The target is a family 24 glycoside hydrolase from Alphaproteobacteria.

Target sequence: MIEEFQDILFPQNLGFSVSRIIERFTKVQNFLSGHEQRNTAKYHSKRKYMLGVAAKSFAELAKVTDFYEARRGPLIGFKWHDILDFKSCAIEDDISASDQKIGIYDGVVSEFQLTKTYGDAVDDEQNYIRKITKPRATSLRIAVDEVELSASHFWVDGLTGIVSILPSAGLVVDAQISAGYEFDVAVRFAGNELQVDYSSFKAGEIAQIPLIEILD

Starting minibinder sequence: MSHKERREIEAEAKAYFAEFEKMQRHLPKKQAYNAKGPSEEILDEIENLQRLIAESTELYQGLLRMLQ

Here is the predicted structure of the unmutated complex.
Amino acid sequence: MIEEFQDILFPQNLGFSVSRIIERFTKVQNFLSGHEQRNTAKYHSKRKYMLGVAAKSFAELAKVTDFYEARRGPLIGFKWHDILDFKSCAIEDDISASDQKIGIYDGVVSEFQLTKTYGDAVDDEQNYIRKITKPRATSLRIAVDEVELSASHFWVDGLTGIVSILPSAGLVVDAQISAGYEFDVAVRFAGNELQVDYSSFKAGEIAQIPLIEILD
Amino acid sequence: MSHKERREIEAEAKAYFAEFEKMQRHLPKKQAYNAKGPSEEILDEIENLQRLIAESTELYQGLLRMLQ
């Protein structure tokens, strides 16, 4: 049985230029009256990353080629570090345990899905709440009613983003749970081809490599 | 000890055991990935899980002793 996703990061520090694409599925209709209507069929955006052509050594080309083959192209998902959006807070800030509200303890369930909220509306219905499934577990900080918990009281599944708060935390009903973290994006290769161009001077280029976010 | 106190200790022990089982299932997966491609991040996660498992085991055994 082939794994659908592997807990491994795309090779870092290869110097690709990256085009980051955020795709929405909003439909805009224009009526003969001149009025406009906007609707969406999908709540979640989908990210795409186009890794640009870059000159690489044979060792660097082999690293990418081996990674592509190990995933069998688009078959097996992996992790991608999005340098523009990888924190529970703004890129220039340090993470805080209070960055993201992830739930309220109901007295029964002590598991909480990591999320990131985009927007500043008072009514969360107006904000976009993104599910975060690939957190960096060692970066995770948790607060209960804005008081940070020691890491001895929680853990996270780095493949689902579900935080388990242990009984030792002594949660009280209606306690607000918040989280600070770093995370990666779940992606796959978009296509069934990896084009590598090379010369006799032991150098080459990898043509554009499209990555597509996997939504759970 | 009272019946209420005993039930509370049993519930806490059950909760620790459930979390212990989750961590025990997760740890070998991380160890397998570390063996295939070691990284500082995966190693740190493994060490943290091992510590939490050990601490949860001690707390669980302590609660069981209180029920004897």

Every structure and every effect on binding described here comes from computation, not from experiment.

## Mutant 1: position 33

Against the target, Y to E at position 33 makes for a worse predicted binder. In the starting design, Y33 of the binder's first helix hydrogen-bonds to target E3 and rests against Q6 and D7. The mutant cannot be placed reliably, perhaps because it trades a ring for a negative charge beside two acidic residues.

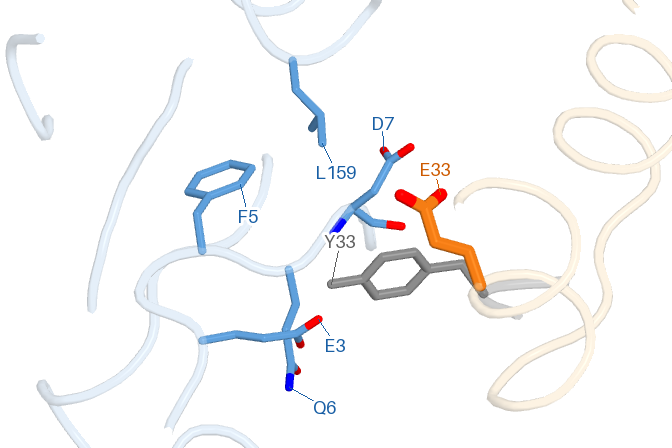
Y to E at position 33, overlaid on the earlier pose, with the old side chain gray, the new one orange and target E3, F5, Q6, D7 and L159 blue. Only one of the repeated predictions is pictured each time, with dashes for its possible hydrogen bonds; only those that persist from model to model count as bonds in the text.

## Mutant 2: position 19

The mutation E to Y at position 19 amounts to a predicted downgrade to binding. E19, on the first helix, hydrogen-bonds to target W155 and lies against L166. Tyrosine may be too bulky here, although the mutant's binding mode is too uncertain to tell.

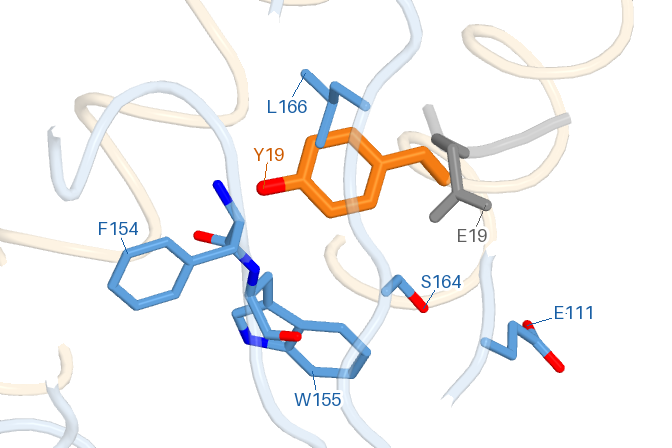
E to Y at position 19, with target E111, F154, W155, S164 and L166.

## Mutant 3: positions 33 and 52

Combining Y to T at position 33 with L to S at position 52 makes predicted binding weaker. Binder Y33 meets target E3, Q6 and D7, while L52, on the second helix, covers target S152 and W155. Both replacements are smaller and probably bury less surface, but no dependable complex emerges, and their effects cannot be separated.

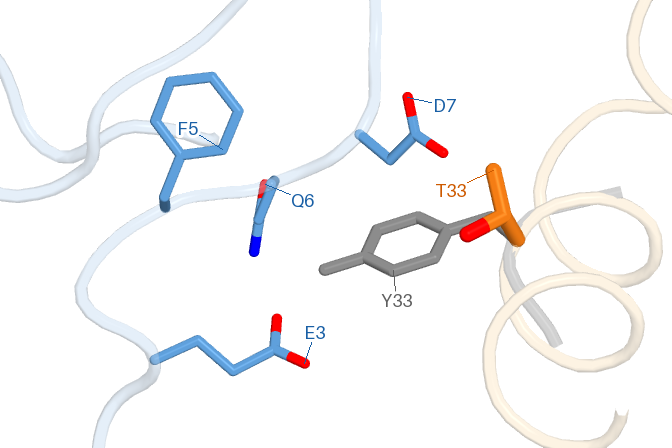
Y to T at position 33, overlaid on the earlier pose, with target E3, F5, Q6 and D7.

## Mutant 4: position 52

With L to F at position 52, modelled binding comes out weaker than for the working design. Leucine fits against target S152 and W155, whereas the mutant has no well-defined placement. Since phenylalanine is also hydrophobic, size or shape is the likelier problem.

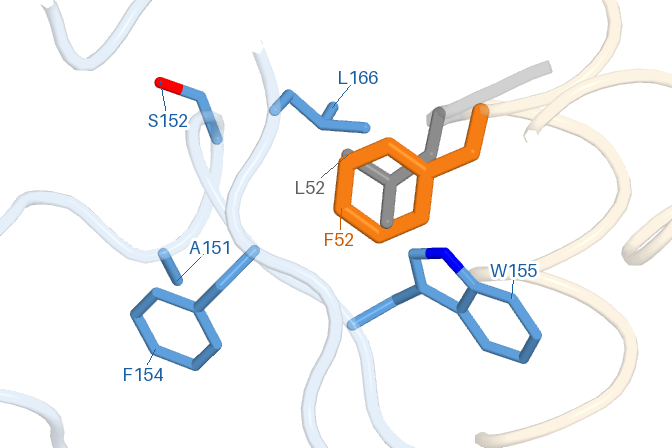
L to F at position 52, with target A151, S152, F154, W155 and L166.

## Mutant 5: position 51

The change of R to M at position 51 makes for a worse binder in the prediction. R51, on the second helix, only grazes target A151 and S152, and the mutant's pose is uncertain, so the contacts do not explain the loss. The starting sequence remains the working design.

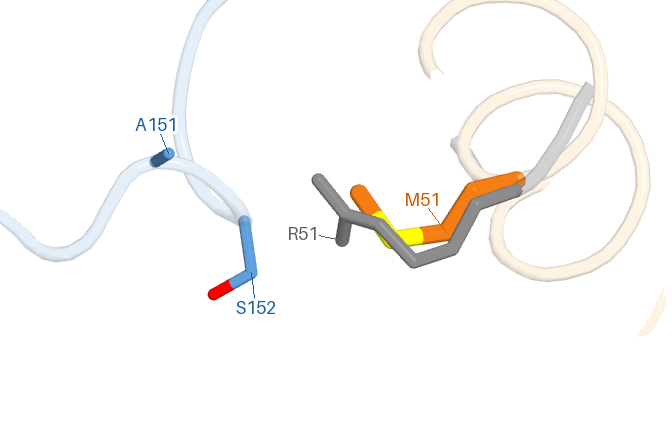
R to M at position 51, overlaid on the earlier pose, with target A151 and S152.

## Mutant 6: positions 30 and 37

Together, K to R at position 30 and G to R at position 37 can be regarded as a predicted upgrade to binding. On the first helix, R30 keeps the lysine's salt bridge to target D7. In the loop, where glycine has no steady contact, R37 forms a salt bridge with target E3 and leans on Q6.

Elsewhere, binder Y33 leaves target E3 and Q6 and hydrogen-bonds to the backbone of D7, binder E19 reaches target P167, and binder E45 no longer sits near the like charge of D7. Added positive charge plausibly suits this acidic patch, although neither mutation is tested alone. Both are carried forward.

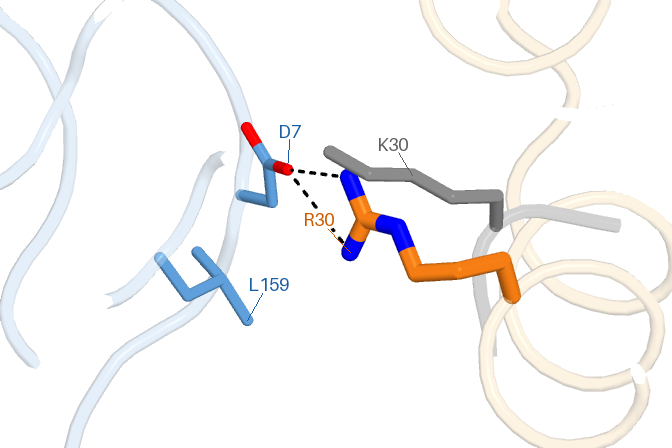
K to R at position 30, with target D7 and L159.

## Mutant 7: position 33

In the new working design, Y to E at position 33 makes predicted binding stronger. Like the tyrosine, E33 lies against target D7 and hydrogen-bonds to its backbone. It also approaches the like charge of target E3, but binder K36 gains a salt bridge to that residue, and binder R37 gains contact with target I8.

The same mutation is unfavorable in mutant 1. A reasonable inference is that the arginines change its setting: the tyrosine has already lost its contacts with E3 and Q6, and extra positive charge nearby can offset a glutamate. E33 joins the working design.

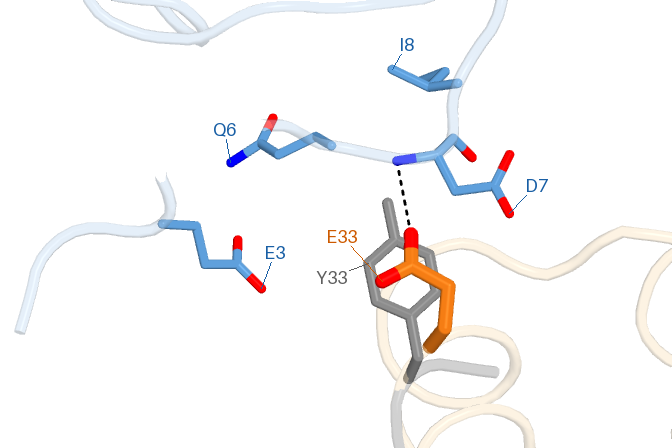
Y to E at position 33, with target E3, Q6, D7 and I8.

## Mutant 8: position 23

With M to F at position 23, computed binding comes out far weaker than for the working design. M23, on the first helix, sits against target W155, and the mutant yields no trustworthy pose. A flexible methionine may mold to the tryptophan in a way that a rigid ring cannot.

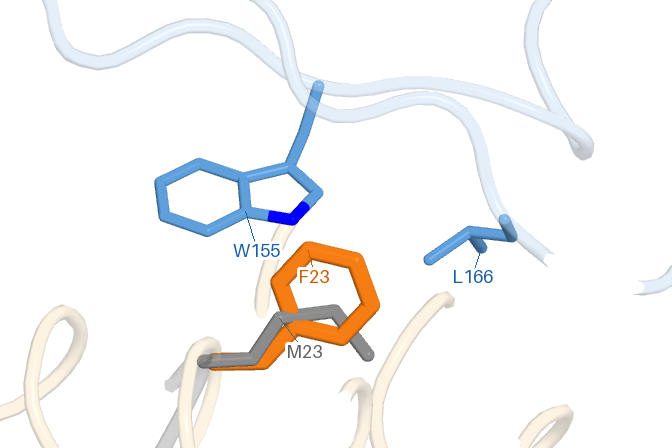
M to F at position 23, overlaid on the earlier pose, with target W155 and L166.

## Mutant 9: position 37

Against the target, R to F at position 37 makes for a far worse predicted binder. The loop arginine pairs with target E3 and lies along Q6 and I8. Phenylalanine can neither form that salt bridge nor offset binder E33, which may be why no convincing complex forms in the model.

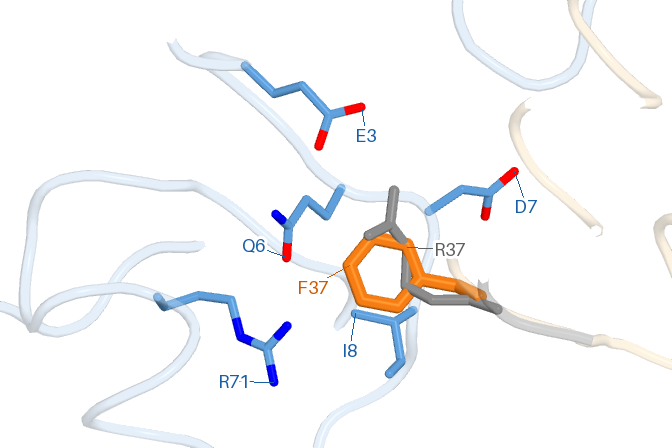
R to F at position 37, overlaid on the earlier pose, with target E3, Q6, D7, I8 and R71.

## Mutant 10: positions 16 and 23

The pairing of Y to I at position 16 and M to Y at position 23 is a large predicted downgrade to binding. On the first helix, Y16 covers target P167 and S168 and hydrogen-bonds to the S168 backbone, while M23 touches target W155. The new contacts are unresolved. A ring at position 23 recalls mutant 8, but either mutation could be responsible.

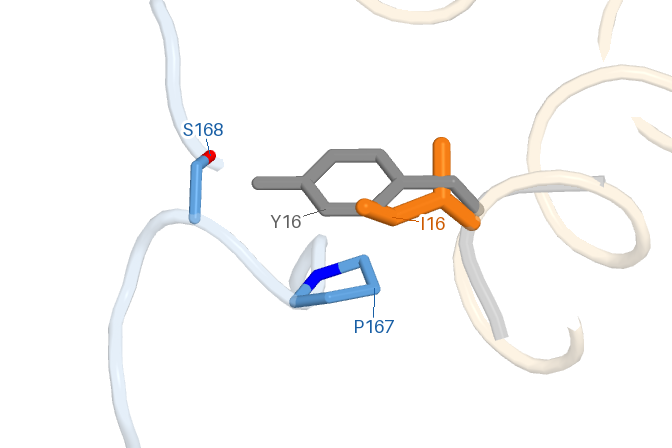
Y to I at position 16, overlaid on the earlier pose, with target P167 and S168.

## Mutant 11: position 59

The mutation L to E at position 59 makes essentially no difference to predicted binding. L59, on the second helix, only brushes target S168, and glutamate finds no lasting partner. The position appears peripheral, and the working design keeps its leucine.

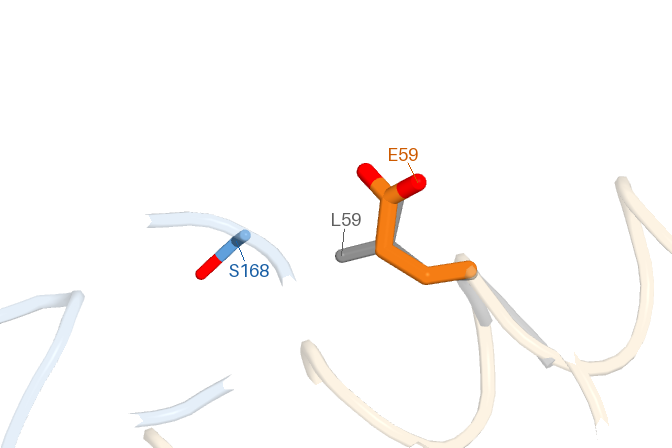
L to E at position 59, with target S168.

## Mutant 12: positions 16 and 26

With Y to I at position 16 and H to N at position 26, expected binding comes out far weaker than for the working design. The first helix loses two rings, Y16 from target P167 and S168, and H26 from target W155 and D157. Reduced packing is a plausible cause, but the mutant has no settled pose and neither change is isolated.

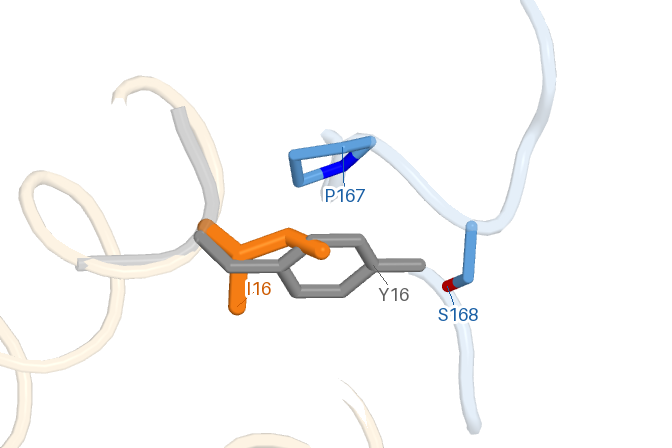
Y to I at position 16, overlaid on the earlier pose, beside target P167 and S168.

## Mutant 13: positions 36 and 52

Introducing K to R at position 36 and L to W at position 52 makes for a far worse modelled binder. K36, ending the first helix, pairs with target E3, and binder L52 nestles against target S152, W155 and L166. The mutant cannot be positioned with confidence. Crowding at position 52 would agree with mutant 4, though the arginine may also contribute.

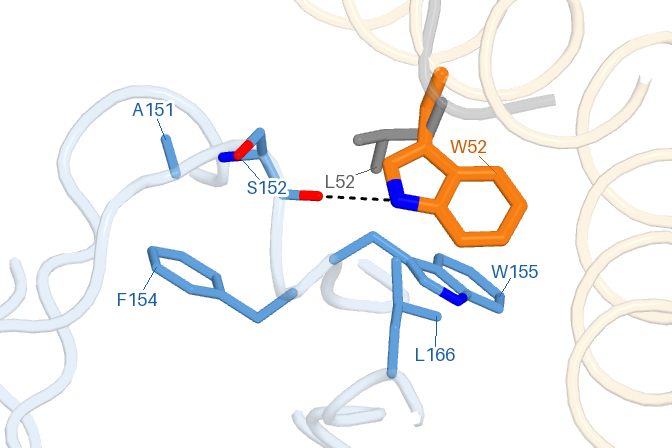
L to W at position 52, with target A151, S152, F154, W155 and L166.

## Mutant 14: positions 30 and 55

Taken together, R to K at position 30 and E to G at position 55 represent a large downgrade to predicted binding. Binder R30 forms a salt bridge with target D7, whereas E55 on the second helix scarcely reaches target S152. The mutant's placement is unclear. Lysine makes the same bridge in the starting design, and glycine may destabilize the helix, but the loss cannot be assigned to either alone.

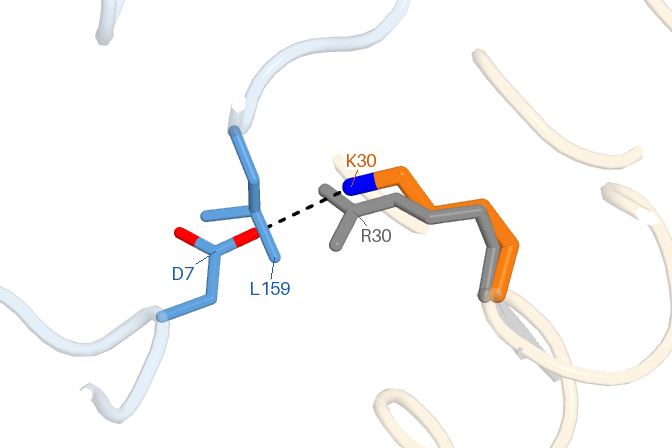
R to K at position 30, with target D7 and L159.

## Mutant 15: position 44

Changing D to A at position 44 makes computed binding stronger. D44, on the second helix, presses against target T138, which alanine hardly reaches. No new contact explains the gain; alanine may stabilize the helix or avoid the cost of partly burying a charge. A44 is carried forward.

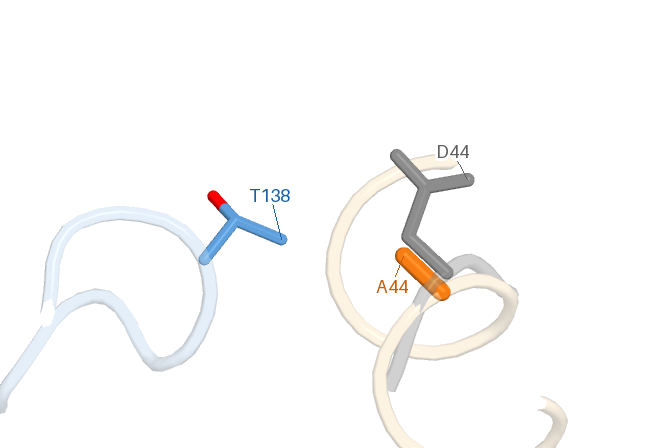
D to A at position 44, with target T138.

## Mutant 16: position 45

With E to L at position 45, predicted binding comes out far weaker than for the working design. Both side chains reach from the second helix to target A137, but in the mutant, binder E33 sits near the like charge of target D7. That repulsion may contribute, although the contacts do not fully explain so large a loss.

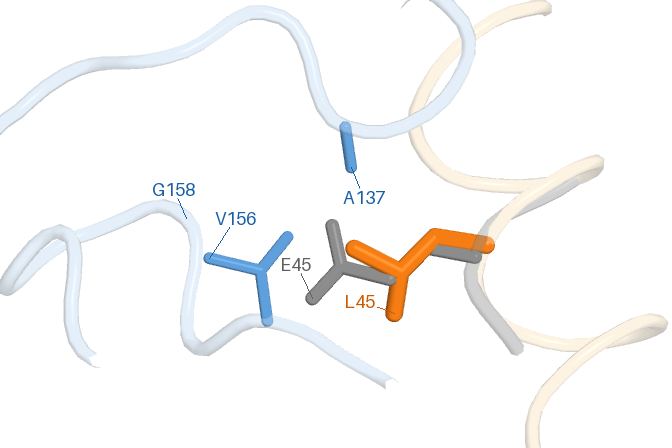
E to L at position 45, with target A137, V156 and G158.

## Mutant 17: position 20

Against the target, F to I at position 20 makes for a better predicted binder. Neither residue at this first-helix position touches the target consistently, so the contacts offer no explanation. The effect may be indirect, through the packing of the binder's own helices. I20 enters the working design.

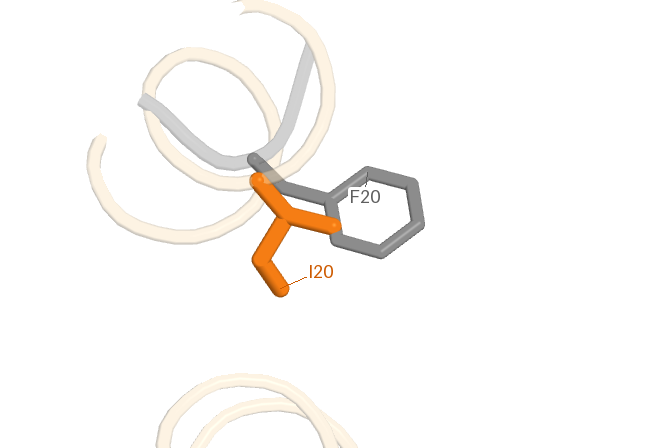
F to I at position 20, with no target residue near enough to be drawn.

## Mutant 18: position 16

The mutation Y to F at position 16 is roughly neutral for predicted binding. Phenylalanine preserves the packing against target P167 and S168 but lacks the hydroxyl that bonds to the S168 backbone, which suggests that this hydrogen bond adds little. The working design retains Y16.

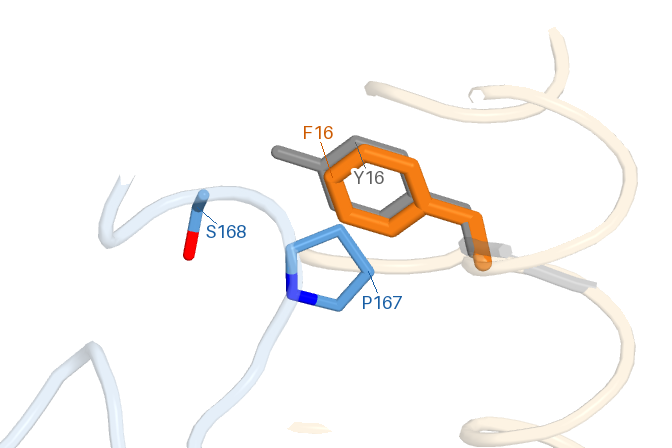
Y to F at position 16, with target P167 and S168.

## The resulting design

The best design overall is mutant 17, which carries F to I at position 20, K to R at position 30, Y to E at position 33, G to R at position 37 and D to A at position 44. Its interface is modelled with confidence, and its predicted binding is far better than that of the starting design.

Final sequence: MSHKERREIEAEAKAYFAEIEKMQRHLPKRQAENAKRPSEEILAEIENLQRLIAESTELYQGLLRMLQ

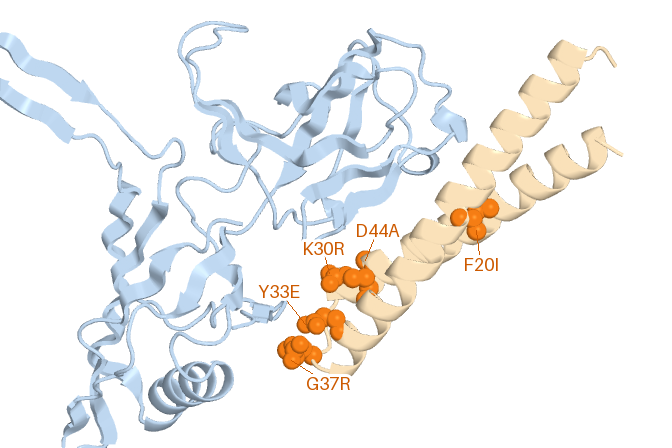
The whole final complex, with the target pale blue, the binder pale orange and the side chains that differ from the start as orange spheres.

## What the predictions favor

The predictions favor a close fit around target W155, a strand residue contacted by binder K22, M23, H26, L49 and L52. Methionine at position 23 and leucine at position 52 are preferred, and every mutant with an aromatic residue at either ranks lower. Binder K22 also bonds to target E111 and S164, while binder A15, Y16 and E19 cover the target stretch from L166 to S168. Position 16 accepts tyrosine or phenylalanine, whereas position 19 prefers glutamate to tyrosine.

Near the target's acidic N-terminal segment, the favored combination is arginine at both positions 30 and 37. In the final model, R30 pairs with target D7 and R37 lies against target Q6 and I8, although the salt bridges to E3 are no longer seen. Glutamate at position 33 helps only in the background containing those arginines.

Along target R136 to T138, binder E41 supplies packing and hydrogen bonds, and the predictions prefer a small alanine at position 44 and glutamate at position 45. Isoleucine at position 20 and arginine at position 51 are favored despite little or no direct contact. The changes to avoid most, by these predictions, are added bulk around target W155, phenylalanine in place of binder R37 and leucine in place of binder E45.